Interviewer: What is the target, and where does the binder sit on it?

Designer: It is a tyrosine-type recombinase/integrase from Vibrio, possibly a single domain of the protein. A nanobody covers a site made mostly of helices and loops and rich in arginine. All the structures are computed, and each effect on binding comes from a calculation on the modelled interface, with no experiment behind it.

Interviewer: The target sequence is: MITGIEWEFIDSHTLGKVKVIHQDNTRVRYLSKEEEKALLAALTSRDARLRESLAATAHAGRYVDYLEPLIVMAMHTGLRRGELLTLRWEHISLPNRYLTIRSENAKSKKRRTVPLNDTVFHLLEAWRVQNPNADVVFVHRGQPVSVFSYPWRNLLKEAKIEQFRFHDLRHHFASKLVMAGVDLNTVRELLGHADLKMTLRYAHLAPEHKAAAVNLIG

The starting nanobody, numbered sequentially with no antibody scheme, is: QVQLAETGGGLVQPGGARTLSCAASESITKFYNLGWYRQAPGKPRELVAEIYSDGVTLYGDSLKGRFTISRDNAANTVNLQMNNLAPEDTALYYCNAELDTIYEYEEYWGQGTQVTVSS

Folding the sequences together gives this model.
Amino acid sequence: MITGIEWEFIDSHTLGKVKVIHQDNTRVRYLSKEEEKALLAALTSRDARLRESLAATAHAGRYVDYLEPLIVMAMHTGLRRGELLTLRWEHISLPNRYLTIRSENAKSKKRRTVPLNDTVFHLLEAWRVQNPNADVVFVHRGQPVSVFSYPWRNLLKEAKIEQFRFHDLRHHFASKLVMAGVDLNTVRELLGHADLKMTLRYAHLAPEHKAAAVNLIG
Amino acid sequence: QVQLAETGGGLVQPGGARTLSCAASESITKFYNLGWYRQAPGKPRELVAEIYSDGVTLYGDSLKGRFTISRDNAANTVNLQMNNLAPEDTALYYCNAELDTIYEYEEYWGQGTQVTVSS
């Protein structure tokens, strides 16, 4: 349970039965520079193979299909798999460079705004041109993407990346932010964590912050 | 909350076989991913096998062909068949379940079951 679940989600009769979320630091998996390069190279190689087998009209776009856009989007926004696969174009403002995760299907009524860096902005521009009539952002052969486990696992095998889940791209996003010195509460907000406790798993990745933090006020 | 309970561990002779079972307190059809991990003394925890909601399976390196993951929706279990066991397979084996919906992401772990392959 990622919880920072609020106490009202826990039945009063079951507090002693709540399984504590495993705070195993060996489970914060993120890509090294070499692994990130290998993943992107594997994407390029896969996309080249697919272009060779596609009709000329499918060959014309920047992206051969959804997989590269999906992975890069996950890496640069930290969105959950379910948030990515249900993202709609109406929730993205390209001029203002943000997207909104709506809570209409969530248990909470909270929304969060996720800013788009240059990588994601240009990705979405190009992908929108290729999918001008789609309502959902990530489509395959005109249909919303629902399961991509086979192409994902084949990609990891080609890249020789072991012990890496798709959800680890979100850990990768958070880890890179923390290593760059972004404060944990900002990371919490970007990830949509209800409780900072959920974000503490990344705390050990921060640079030497105690000395730097004290120096900011002195 | 989801509870995972592993059974089937114990002492086994080299070359032997063993089936681990993980019972879940909720329907296993709700999870995006179910898996088995192991941790030998002094080593990091590593993936043994995983099975996705679409039926795709993946295995750790060099485990392919010796280990088989499966799920039994009727029994509400995820199982690991291990064949031709060797001393290097000695480890604490953990069941894992990944809930991944538009509402939430949760990861659940069992307490683990020890498999010891005698030398």
């Amino acid at each position: 349970m990622i919880t920072g679940i609020e106490w009202e989600f826990i039945d009063s009769h079951t507090l002693g039965k709540v399984k504590v979320i495993h705070q195993d630091n060996t489970r914060v998996r993120y890509l090294s520079k070499e692994e990130e390069k290998a993943l992107l190279a594997a994407l390029t190689s896969r996309d080249a193979r697919l272009r060779e087998s596609l009709a000329a009209t499918a060959h014309a776009g920047r992206y051969v299909d959804y997989l590269e856009p999906l992975i890069v989007m996950a890496m640069h926004t930290g969105l959950r798999r379910g948030e990515l696969l249900t993202l709609r174009w109406e929730h993205i403002s390209l001029p203002n460079r943000y997207l909104t995760i709506r809570s209409e299907n969530a248990k909470s009524k909270k929304r969060r705004t996720v800013p788009l860096n240059d990588t994601v902005f240009h990705l979405l521009e190009a992908w929108r041109v290729q999918n001008p009539n789609a309502d959902v952002v990530f489509v395959h052969r005109g249909q919303p993407v629902s399961v991509f486990s086979y192409p994902w696992r084949n990609l990891l095998k080609e890249a020789k990346i072991e012990q890496f889940r798709f959800h680890d791209l979100r850990h990768h996003f958070a880890s890179k932010l923390v290593m760059a010195g972004v404060d944990l509460n900002t990371v919490r907000e970007l990830l949509g964590h209800a409780d900072l406790k959920m974000t503490l798993r990344y705390a050990h990745l921060a640079p030497e912050h105690k000395a730097a933090a004290v120096n900011l006020i002195g | 909350q989801v509870q995972l309970a592993e059974t089937g561990g114990g002492l086994v002779q080299p070359g032997g076989a063993r089936t681990l079972s993980c019972a879940a307190s909720e329907s296993i059809t709700k999870f995006y991913n179910l898996g088995w991990y192991r941790q030998a003394p002094g080593k990091p925890r590593e993936l043994v096998a995983e099975i996705y909601s679409d039926g795709v399976t993946l295995y750790g390196d060099s485990l392919k062909g010796r280990f088989t993951i499966s799920r039994d929706n009727a029994a509400n279990t995820v199982n690991l068949q291990m064949n031709n066991l060797a001393p290097e397979d000695t480890a604490l084996y953990y069941c894992n379940a990944e809930l991944d919906t538009i509402y939430e992401y949760e990861e659940y772990w069992g307490q683990g079951t020890q498999v010891t392959v005698s030398s």

What happens with Y105N, in its CDR3?

Designer: It is predicted to diminish binding sharply. The tyrosine rests against the target's H167, and with asparagine the nanobody has no reliable placement. The shorter side chain probably cannot replace the ring's broad contact. The start remains the reference, the best design so far.

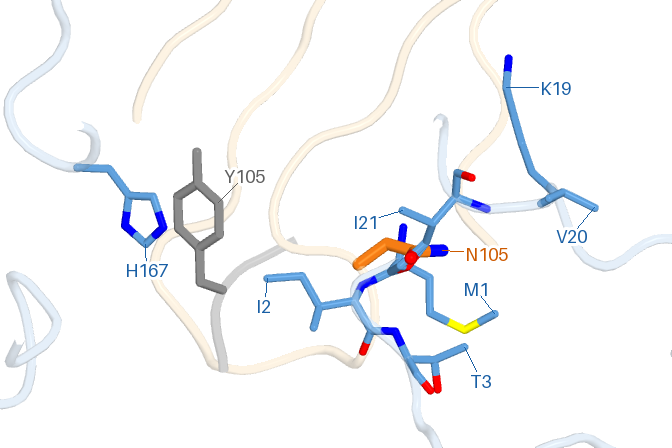
Y105N laid onto the earlier pose near target H167, with the old side chain gray, the new one orange and target residues blue. Throughout, dashed lines are the polar contacts of just the one model drawn; the description keeps to bonds found in a majority of the models.

Interviewer: And Y32R, in CDR1?

Designer: The modelled interface deteriorates severely. Y32 lies against the target's R81, whereas the mutant finds no convincing pose. Putting one arginine beside another plausibly turns a contact into repulsion.

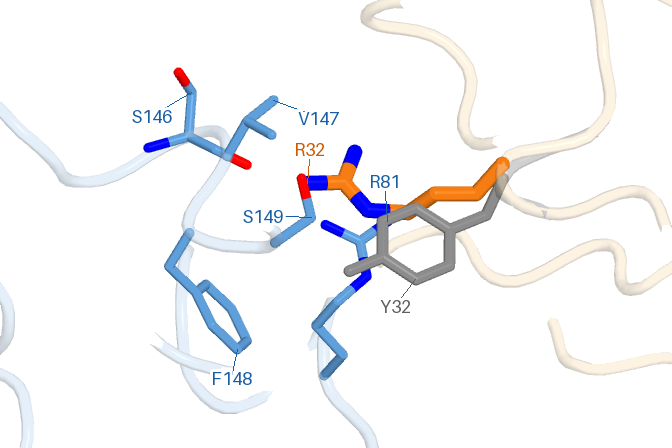
Y32R laid onto the earlier pose, with target R81 and S146 to S149.

Interviewer: What does D100Q do in CDR3?

Designer: It is predicted to diminish binding greatly. D100 touches the target's R81 and holds it through both a salt bridge and a backbone hydrogen bond. Glutamine is longer and uncharged, so it cannot form the salt bridge, which may be why the mutant's placement becomes uncertain.

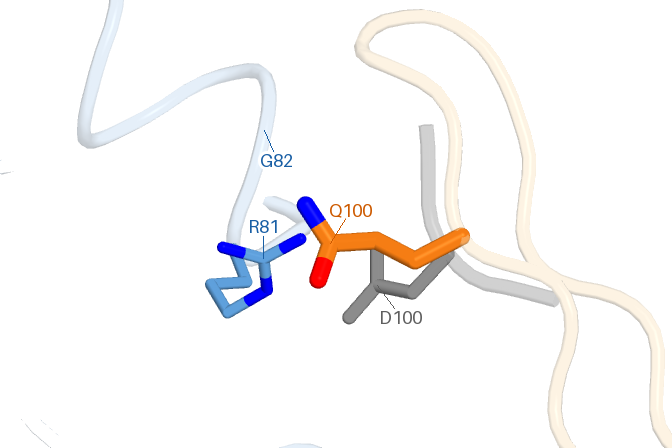
D100Q laid onto the earlier pose, with target R81 and G82.

Interviewer: How about E107R, further along that loop?

Designer: The modelled interface deteriorates drastically. E107 pairs with two target arginines, R27 and R165. Reversing its charge would set three positive groups together, and no dependable pose emerges.

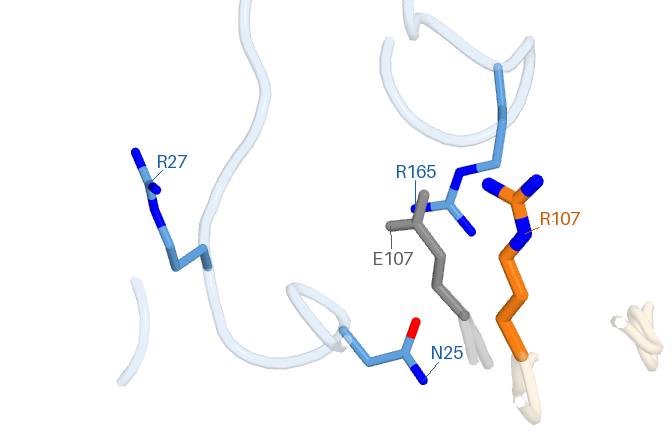
E107R with target N25, R27 and R165.

Interviewer: What comes of E50K, in CDR2?

Designer: This change is predicted to diminish binding steeply. E50 forms a salt bridge with the target's R153, and the lysine mutant has no trustworthy pose, probably because like charges now face each other. The reference is still the start.

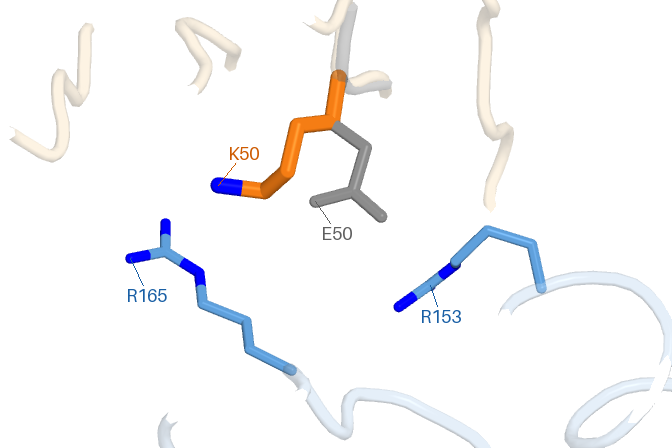
E50K laid onto the earlier pose, with target R153 and R165.

Interviewer: And I102K, in CDR3?

Designer: It is predicted to boost binding, and becomes the reference. Isoleucine sits against the target's G82 and N105. K102 instead leans on target T86 and makes a backbone hydrogen bond with R80. The pose shifts: the nanobody's V56 gains contact with target S149 and R153, and its T57 makes a backbone hydrogen bond with R153, while the E50 salt bridge is lost. The benefit may come from this reseating as much as from the lysine itself.

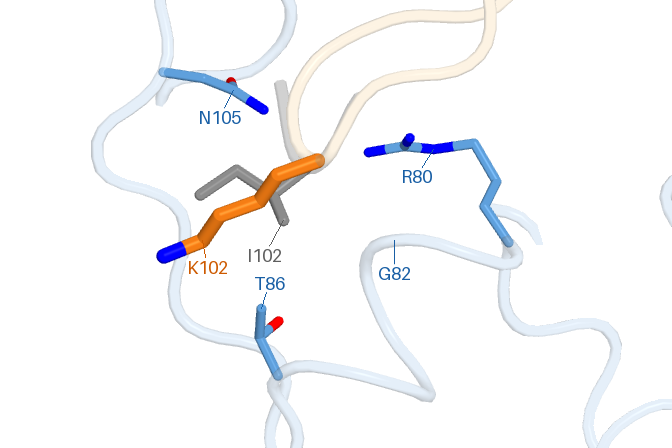
I102K with target R80, G82, T86 and N105.

Interviewer: What about its neighbour, with T101V?

Designer: The modelled interface deteriorates badly. T101 makes a backbone hydrogen bond with the target's R80, but valine only grazes target G82. The nanobody moves, and K102 trades its own bond to R80 for a backbone hydrogen bond with target E83 and a salt bridge with target E104. Valine resembles threonine in shape but has no hydroxyl, so polarity may help this loop sit against R80.

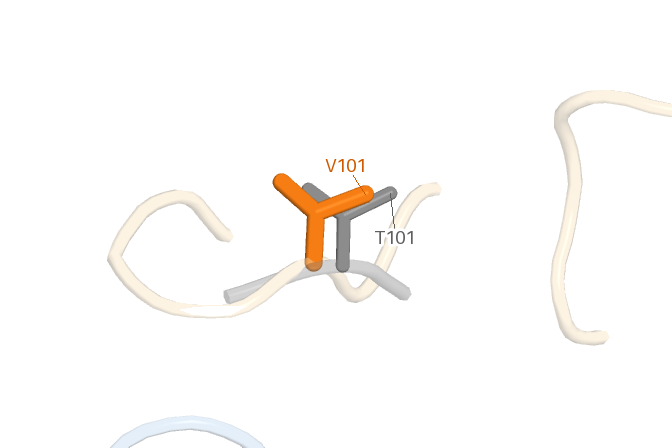
T101V, with no target residue close enough to be drawn.

Interviewer: How does Y52L fare in CDR2?

Designer: It is predicted to diminish binding substantially. Tyrosine rests on the target's S149, which leucine hardly reaches. The pose changes, and the nanobody's D100 no longer lies snugly against target R81. The large ring seems to support the fit beyond its own patch.

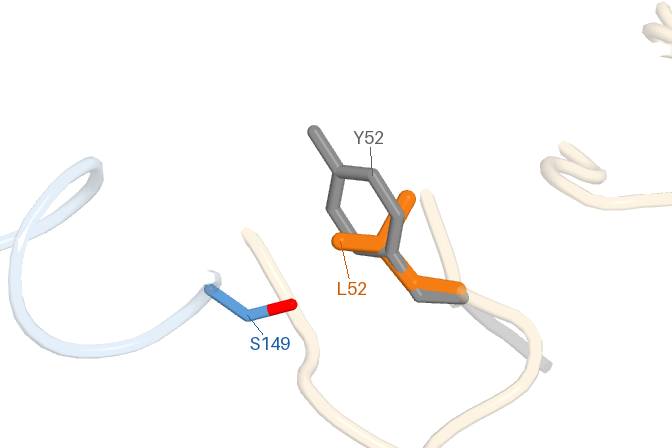
Y52L with target S149, the old binder laid onto the new pose.

Interviewer: What does Y105S give?

Designer: The modelled interface deteriorates sharply, leaving no credible pose. Serine offers a hydroxyl, but presumably too little bulk to cover the target's H167 as tyrosine does.

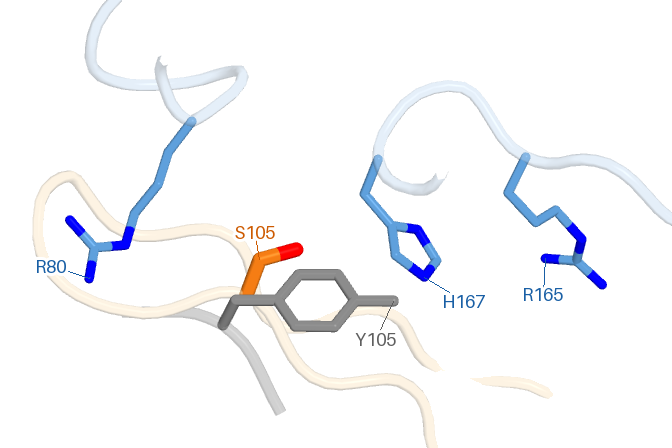
Y105S with target R80, R165 and H167.

Interviewer: And Y105F?

Designer: That is also predicted to diminish binding greatly, and the placement is again uncertain. Phenylalanine keeps the ring that meets target H167 and drops only the hydroxyl. Together with serine, this suggests both parts of tyrosine matter, although the contacts don't reveal the hydroxyl's role. I102K stays the reference.

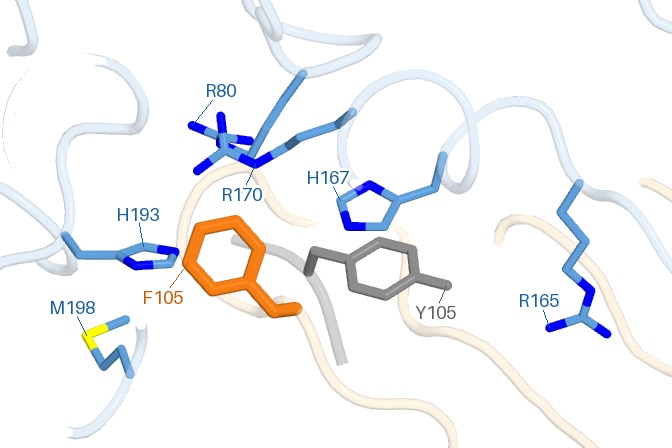
Y105F laid onto the earlier pose, with target residues including R80, R165 and H167.

Interviewer: What happens with L58H, in CDR2?

Designer: The modelled interface improves, making I102K/L58H the reference. Leucine lies against the target's R153 and K157. Histidine gives up K157, but keeps close to R153 and adds a hydrogen bond to it. The nanobody's E50 regains its salt bridge with that arginine and Y52 now touches it too, while V56 and T57 let go of it. A usually neutral ring that can accept a hydrogen bond is a plausible match for arginine.

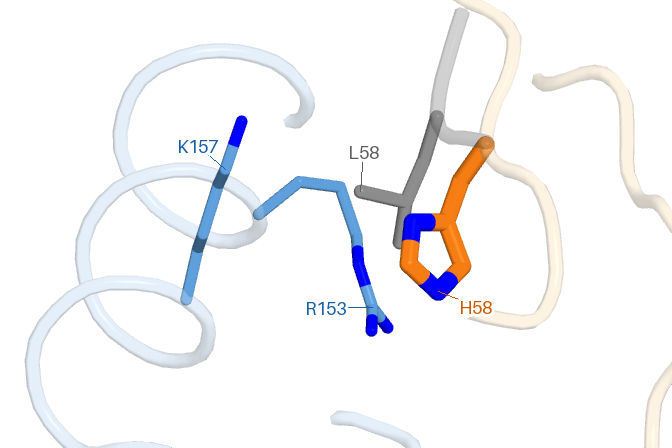
L58H with target R153 and K157.

Interviewer: How about Y32Q?

Designer: Predicted binding is essentially unchanged, so the reference stands. Glutamine lies against the target's R81 as tyrosine does. The pose shifts, and the nanobody's E98 gains a salt bridge with target R165. A ring appears dispensable here, and the earlier trouble with arginine fits a problem of charge, though that mutant has a different background.

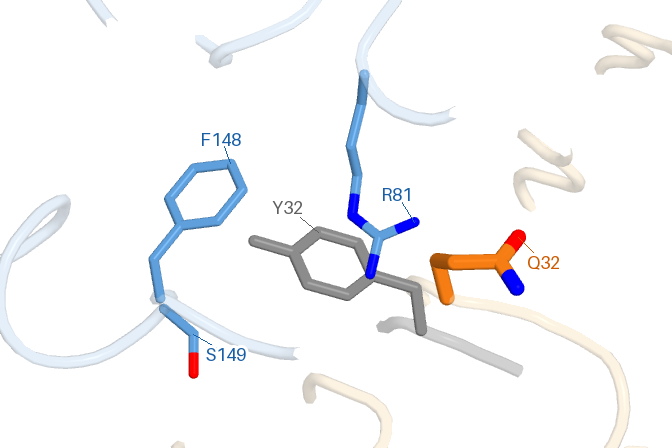
Y32Q with target R81, F148 and S149.

Interviewer: What does T101V do on this reference?

Designer: The modelled interface deteriorates, though less than before. Valine again loses the backbone bond to target R80 and just brushes G82. As the pose moves, the nanobody's K102 loses its bond to R80, and D100 loses both a salt bridge with R80 and a hydrogen bond to the G82 backbone. New contacts from its Y103 to the target's S103 and E104 apparently don't compensate.

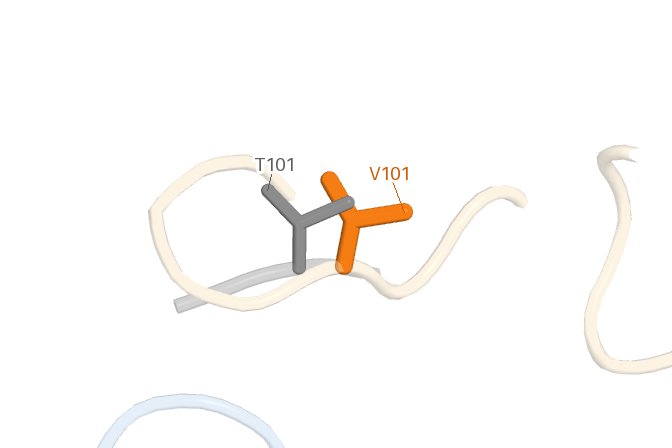
T101V, with no target residue near enough to be shown.

Interviewer: And K102L?

Designer: It is predicted to diminish binding. Leucine still touches the target's T86, but the backbone bond to R80 goes, along with the nanobody's D100 links to R80 and G82 and its D61 contact with target E162. The nanobody's Y37, N96 and E98 pick up contacts with target R165, evidently not enough. Since lysine outdoes both isoleucine and leucine, its long, polar-tipped side chain may better suit the loop's seating on R80.

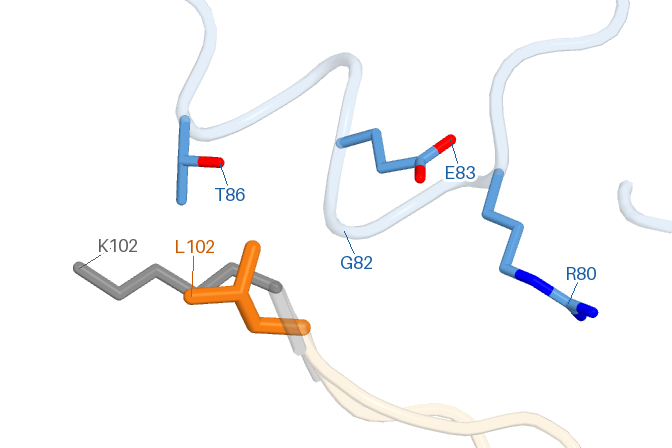
K102L with target R80, G82, E83 and T86.

Interviewer: What is the result of T101D?

Designer: The modelled interface holds about level, and the change is not kept. Like valine, aspartate loses the backbone bond to target R80 and only skims G82, so that loss alone cannot explain valine's cost. The nanobody's D61 leaves target E162, but D100 and K102 keep their bonds. A polar side chain at 101 may preserve the arrangement of its neighbours.

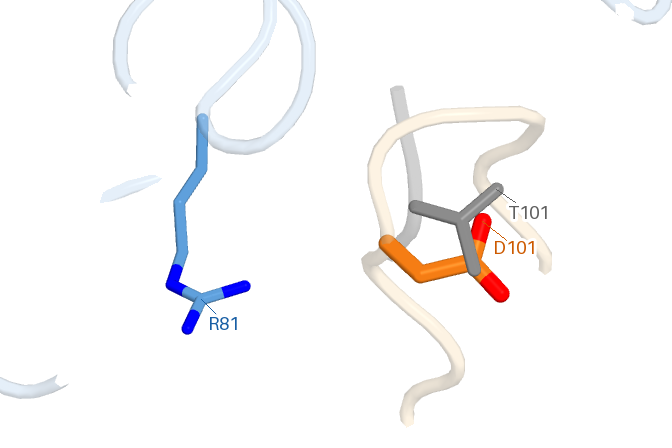
T101D with target R81.

Interviewer: How does Y105E do?

Designer: It is predicted to diminish binding. In this reference tyrosine lies against the target's R80 and H167, while glutamate makes no lasting contact. The nanobody shifts, pulling V56 off target S149 and Y150. Its D100 loses the salt bridge to R80 and gains one to R81, E98 pairs with target R165, and K102 meets target E104. Even on this basic surface, a negative charge seems no substitute for tyrosine's fit.

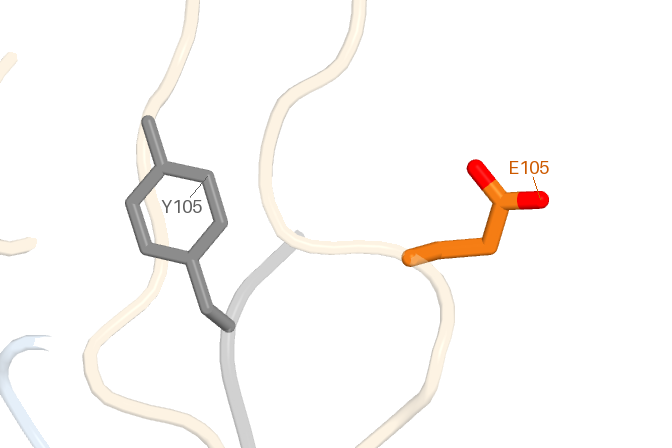
Y105E, the old binder laid onto the new pose, with no target residue close enough to be drawn.

Interviewer: And N33D, in CDR1?

Designer: Predicted binding stays about the same, and the reference holds. Asparagine has no consistent target contact, and aspartate only just reaches target R165. The nanobody's Y52 gains a hydrogen bond to target R153, and D100 one to the R81 backbone. The contacts don't explain why these bring no net gain.

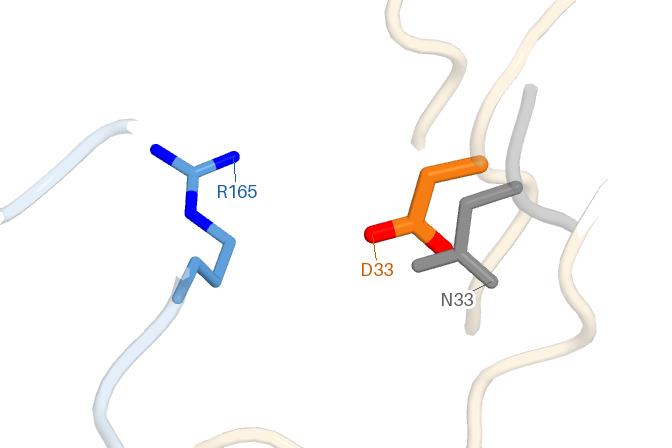
N33D with target R165.

Interviewer: Which design comes out best overall?

Designer: I102K/L58H. Its modelled interface is confidently placed and improves greatly on the start. Its sequence is: QVQLAETGGGLVQPGGARTLSCAASESITKFYNLGWYRQAPGKPRELVAEIYSDGVTHYGDSLKGRFTISRDNAANTVNLQMNNLAPEDTALYYCNAELDTKYEYEEYWGQGTQVTVSS

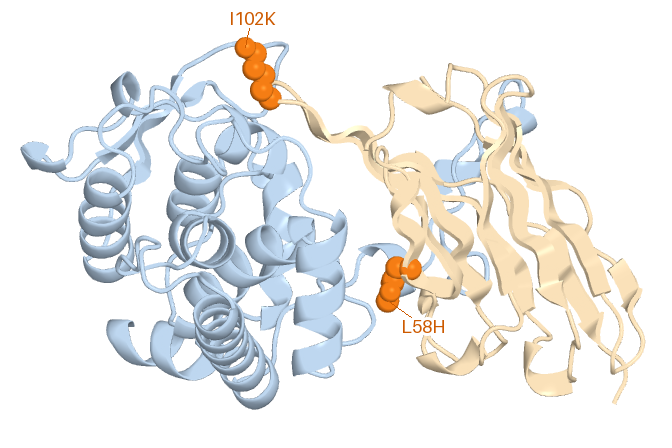
The whole final complex, with the target pale blue, the binder pale orange and the side chains that differ from the start as orange spheres.

Interviewer: What does this target want from a binder?

Designer: The predictions favor well-placed partners for its arginines. In CDR3, that means acidic D100 at the target's R80 and R81, acidic E107 at R165, and tyrosine at 105 against R80 and H167, where even phenylalanine falls short. They also favor a polar residue at 101 and lysine at 102, which appear to help the loop's backbone bond with R80. In CDR2, they favor E50, Y52 and H58 gathered around target R153, with Y52 also covering S149. Binder position 32 tolerates tyrosine or glutamine, and 33 asparagine or aspartate.

They disfavor positive charge at binder positions 32, 50 and 107, removing the charge at 100, aliphatic side chains at 101 or 102, and replacing the tyrosines at 52 or 105. Adding acid is not enough in itself: at 33, 101 and 105, where it forms no salt bridge, it brings no predicted gain.